The target was soluble scavenger receptor cysteine-rich domain-containing protein SSC5D, with the sequence: MGHNLFLFVCVGALRLVGGQHHCEGRVEMFSGSEWGTVCDDAWDLPDAQVVCRQLGCGEATAAREEAFFGPGTGTILLDNLKCTGAEASLQDCSHISWEVHNCDHSEDAGVTCSLS

The starting design was a 64-residue minibinder: NAEEILEFLLEIIQFFDERKFAVRLRMGSAEDEREYMFFKRQIKLYVDIYFDYKAEVEAARAAQ

The site lay across target loops, with an acidic region (D40, D41, D44, E65, E66, E107) and a more hydrophobic patch around I96 and W98. The binder met it with two helices, the first presenting positions 10 to 24 and the second positions 36 to 51. All structures and binding effects described here were predicted by computation, not measured.

## Variant 1: F51W

Bearing the F51W change, the binder was predicted to bind far less strongly than the starting design, which remained the running best. On helix 2, F51 had rested against target K82, S94, H95 and I96. With tryptophan, no reliable binding geometry emerged, suggesting that the larger ring fitted this niche poorly.

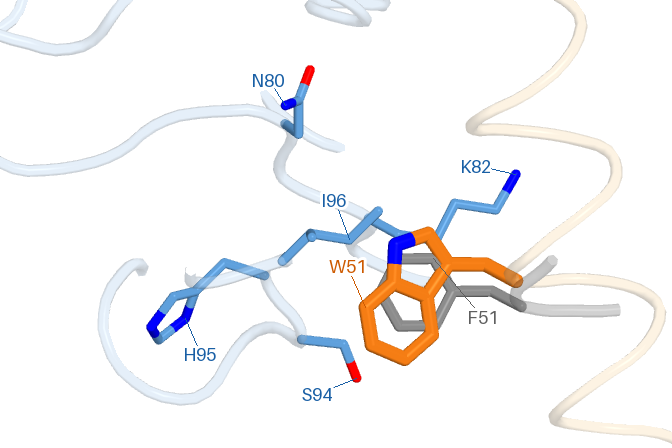
F51W is shown near target K82, S94, H95 and I96, with the old side chain gray, the new one orange and target residues blue. Only one of the repeated predictions is pictured each time, with dashes for its possible hydrogen bonds; the discussion ignores those that don't recur across predictions.

## Variant 2: R24E and F51Y

Predicted affinity following R24E and F51Y turned out far lower, and the binder could not be placed with confidence. R24, on helix 1, had formed a salt bridge with target E66 and hydrogen bonds with target S106. Glutamate would probably repel E66, though this variant alone could not separate the two changes.

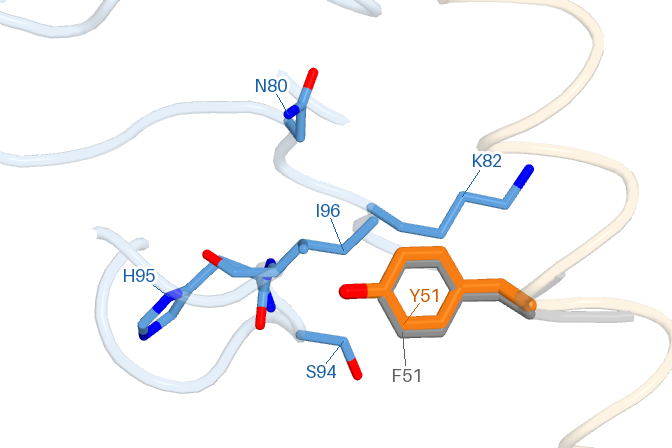
F51Y is shown beside target K82, S94, H95 and I96.

## Variant 3: F51Y

Once F51Y alone was in the sequence, computed affinity was lower and the binding geometry uncertain. The added hydroxyl may have been hard to accommodate where phenylalanine had fitted. The loss was milder than in variant 2, implying that R24E had done further harm there.

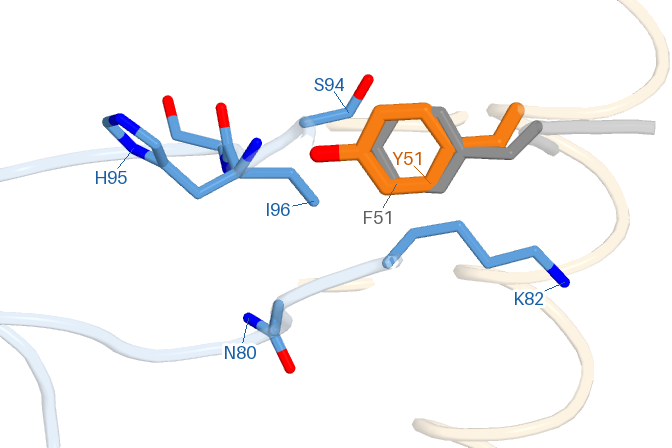
F51Y is shown with target N80, K82 and I96.

## Variant 4: Y36E

With Y36E on helix 2, the binder was predicted to bind less strongly. Tyrosine had hydrogen-bonded to target E66 and E107, whereas glutamate put a negative charge beside both, a likely source of repulsion. Binder R24 gained salt bridges to target D104 and E107 but lost its bond to the S106 backbone, and binder K40 lost its bridge to target E65.

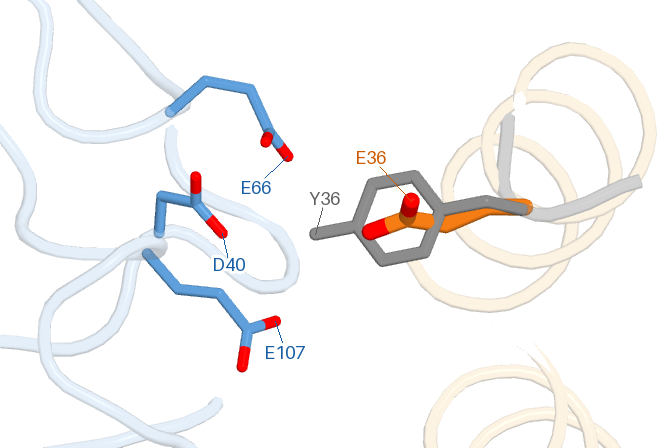
Y36E is shown near target D40, E66 and E107.

## Variant 5: D17S

Modelled affinity following D17S turned out far higher, making this variant the running best. On helix 1, aspartate had hydrogen-bonded to target N102 but sat close to target D41 and D79. The small, neutral serine still touched N102, so the gain probably came from relieving charge repulsion.

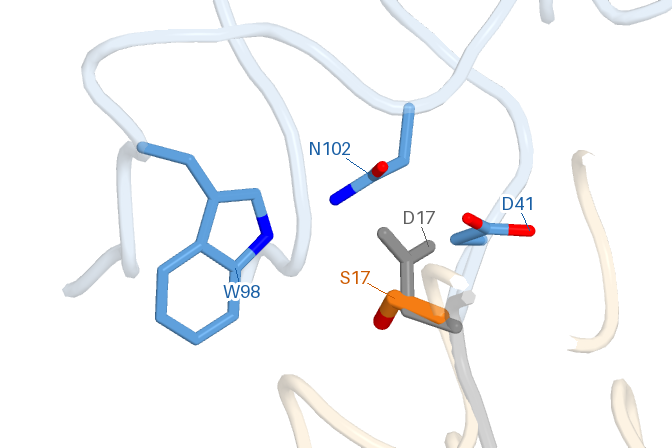
D17S is shown near target D41, W98 and N102.

## Variant 6: K40H and Y50V

Once K40H and Y50V were added to helix 2, predicted affinity was far lower, with no dependable bound arrangement. Binder K40 had formed salt bridges with target D40, D41 and E65, which a shorter, mostly neutral histidine would struggle to keep. Valine may also have fallen short of target I96, which Y50 had contacted.

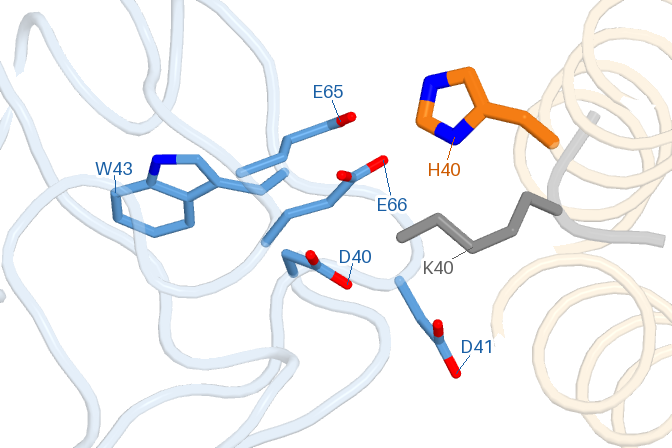
K40H is shown among target D40, D41 and E65.

## Variant 7: F21Y, R24A and F51Q

Bearing F21Y, R24A and F51Q, the binder was expected to bind far less strongly, and its placement was uncertain. Binder F21 had lain against target N102 and C103. Alanine removed the charge that paired with target E66, and glutamine removed the ring beside target I96, but no single change could be blamed.

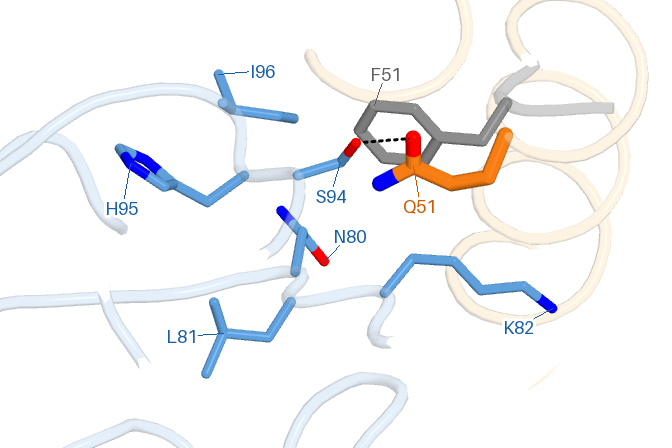
F51Q is shown near target K82, S94, H95 and I96.

## Variant 8: Q14H, E18R and L25K

Computed affinity following Q14H, E18R and L25K turned out higher, and all three helix 1 changes joined D17S in the running best. Histidine kept glutamine's contact with target W98, position 18 still only grazed target N102, and position 25 made no lasting contact. These contacts did not explain the gain, although added positive charge might have suited the acidic site.

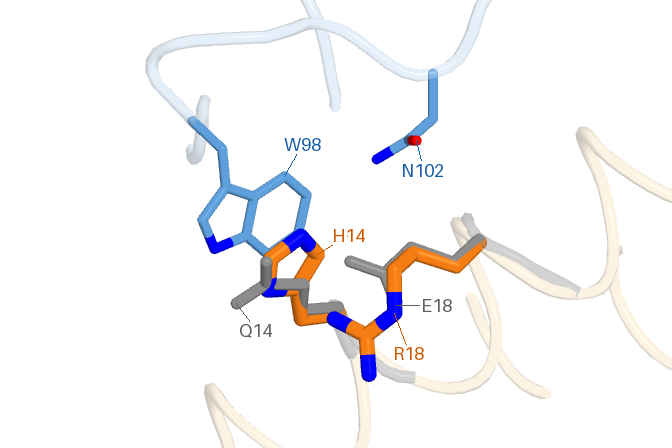
Q14H and E18R are shown with target W98 and N102.

## Variant 9: F21Y

Once F21Y was in the sequence, predicted affinity was about the same, and the change was not kept. Either ring lay against target N102 and C103, so the hydroxyl appeared tolerated. This pointed to R24A, F51Q or both as the trouble in variant 7.

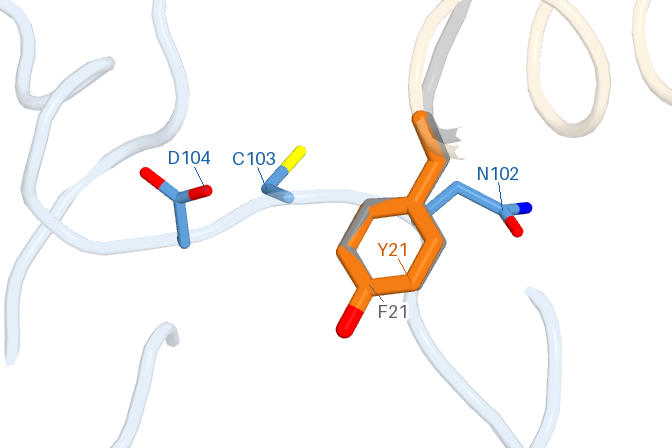
F21Y is shown beside target N102, C103 and D104.

## Variant 10: S17Y, F21Y and R24W

Carrying S17Y, F21Y and R24W, the binder was predicted to bind far less strongly, and no convincing complex emerged. Since F21Y alone had been tolerated, the likelier causes were crowding near target N102 by tyrosine at position 17, or loss of the arginine that paired with target E66.

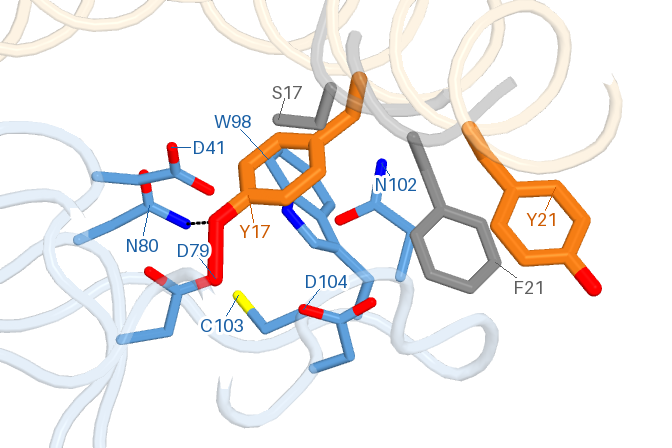
S17Y and F21Y are shown near target D41, W98, N102 and C103.

## Variant 11: V47F, Y50M and F51Q

Modelled affinity following V47F, Y50M and F51Q turned out far lower, leaving the binding geometry unresolved. Binder V47 had nestled against target A42 and N80, while binder Y50 and F51 shared target I96. Added bulk at position 47 and the loss of both rings could each have spoiled the fit of helix 2.

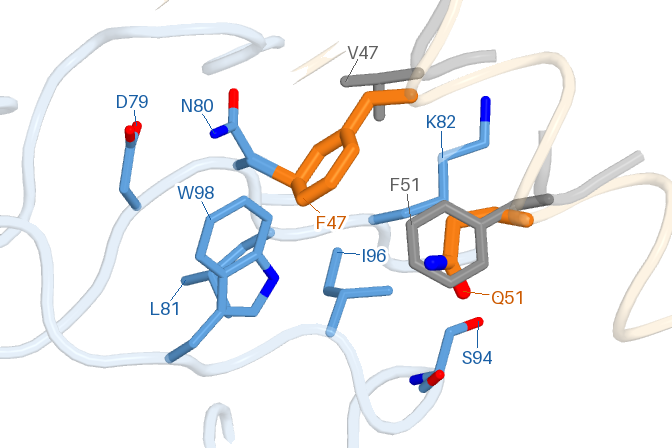
V47F and F51Q are shown with target N80, K82, S94 and I96.

## Variant 12: L10D

Once L10D was in helix 1, computed affinity was far lower. Leucine had made a hydrophobic contact with target I96, which aspartate scarcely reached. A short, charged side chain seemed a poor partner for this nonpolar surface, despite a new contact between binder K20 and target D41.

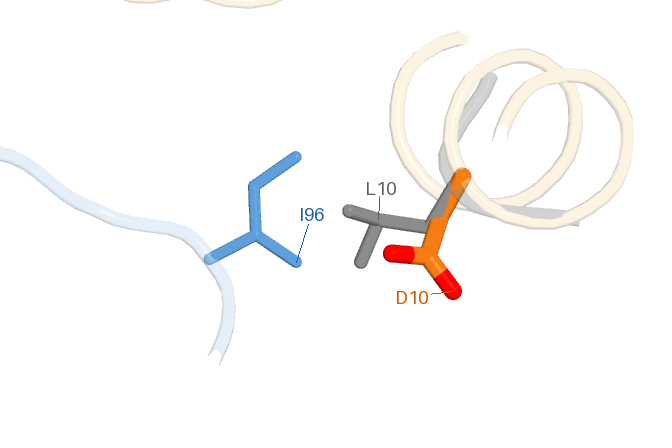
L10D is shown next to target I96.

## Variant 13: I13T and M37A

Bearing I13T and M37A, the binder was predicted to bind more strongly, and both changes entered the running best. Threonine retained isoleucine's contact with target W98, while position 37, on helix 2, had no persistent target contact before or after. Binder S17 gained a hydrogen bond to target N102, and binder R24 settled against target E107. Helix 1 may have seated better, though neither change was tested alone.

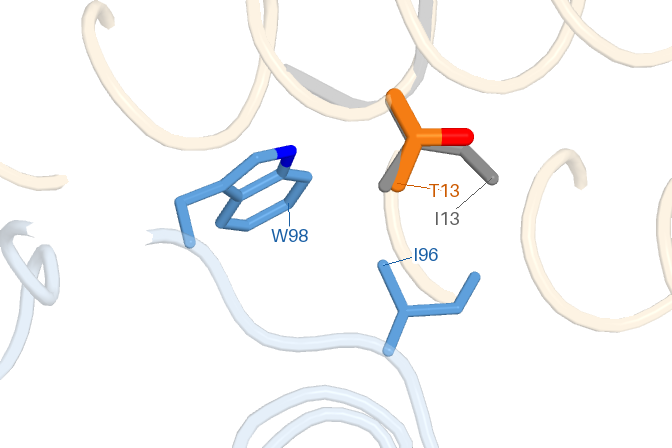
I13T is shown near target I96 and W98.

## Variant 14: R18L, F21I and R24Y

Predicted affinity following R18L, F21I and R24Y turned out far lower. Contacts at binder positions 18 and 21 were much as before. Y24 hydrogen-bonded to target D104 and S106 but gave up the salt bridge to target E66. Binder S17 also lost its hydrogen bond to target N102, and binder K40 its links to target E65 and the D40 backbone. This thinner polar network plausibly explained the decline.

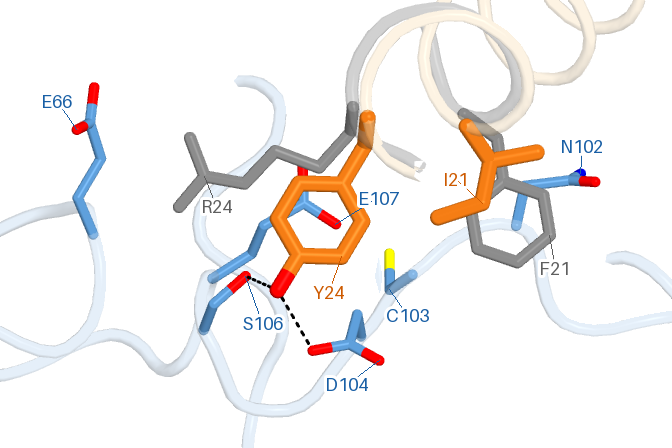
R24Y and F21I are shown with target E66, N102, D104 and S106.

## Variant 15: H14R

Once H14R was in the sequence, modelled affinity was essentially unchanged, and the running best kept histidine. Arginine leaned on target W98 as glutamine and histidine had, suggesting that this contact accepted various polar side chains.

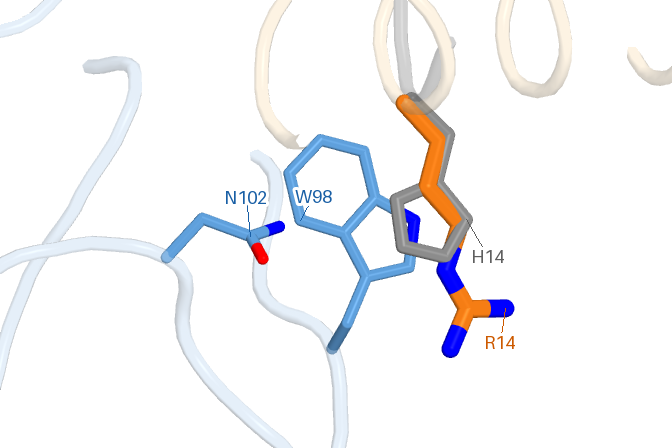
H14R is shown beside target W98 and N102.

## Variant 16: Y50L and F51E

With Y50L and F51E, the binder was predicted to bind far less strongly. Leucine still reached target I96, but glutamate lost the ring's contacts with target H95 and I96, and binder K40 lost its bridge to target E65. New hydrogen bonds from binder E51 and K54 to target S94 apparently could not compensate.

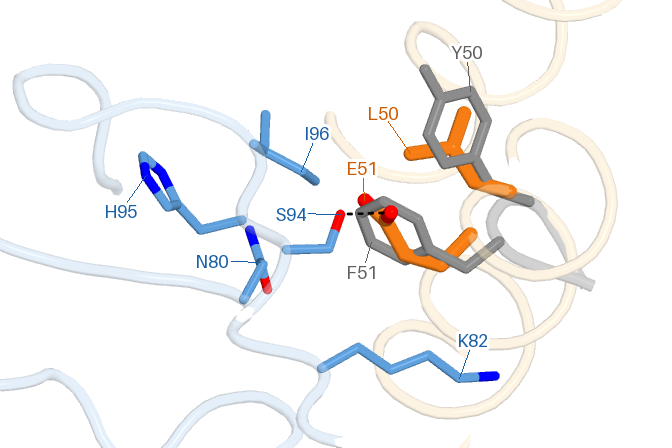
F51E and Y50L are shown near target K82, S94, H95 and I96.

## The final design

The best design was variant 13, combining I13T, Q14H, D17S, E18R, L25K and M37A. It had a confidently modelled interface and was predicted to bind far more strongly than the starting design.

Its sequence was: NAEEILEFLLEITHFFSRRKFAVRKRMGSAEDEREYAFFKRQIKLYVDIYFDYKAEVEAARAAQ

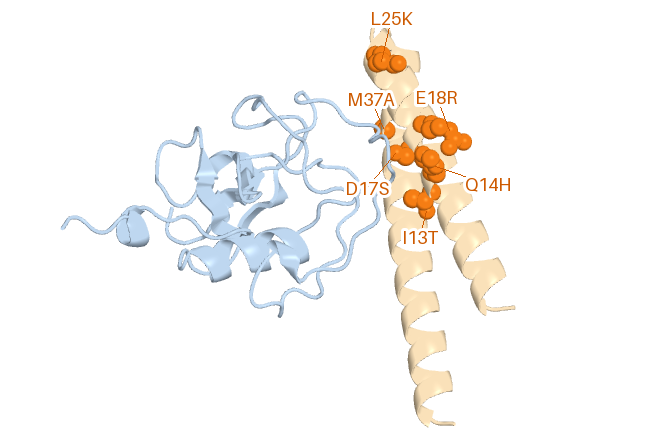
The final complex is shown with the target pale blue, the binder pale orange and the changed side chains as orange spheres.

At the target's hydrophobic patch, the predictions favored nonpolar contacts with I96, supplied by binder L10, Y50 and F51. Aspartate at position 10 was costly, and every variant that replaced F51 fared worse, even with another aromatic ring. Beside target W98, polar side chains were accepted at binder positions 13 and 14, and position 21 took either phenylalanine or tyrosine.

Facing the acidic loops, the favored binder had a small, neutral serine at 17, a hydrogen-bonding tyrosine at 36, and positive charges at K20, R24, K40 and K44. Support for R24 and K40 came from combined changes, and for K20 and K44 from contacts alone. The predictions argued against acidic side chains at binder positions 17, 36 and probably 24, although binder D48, paired with target K82, remained throughout.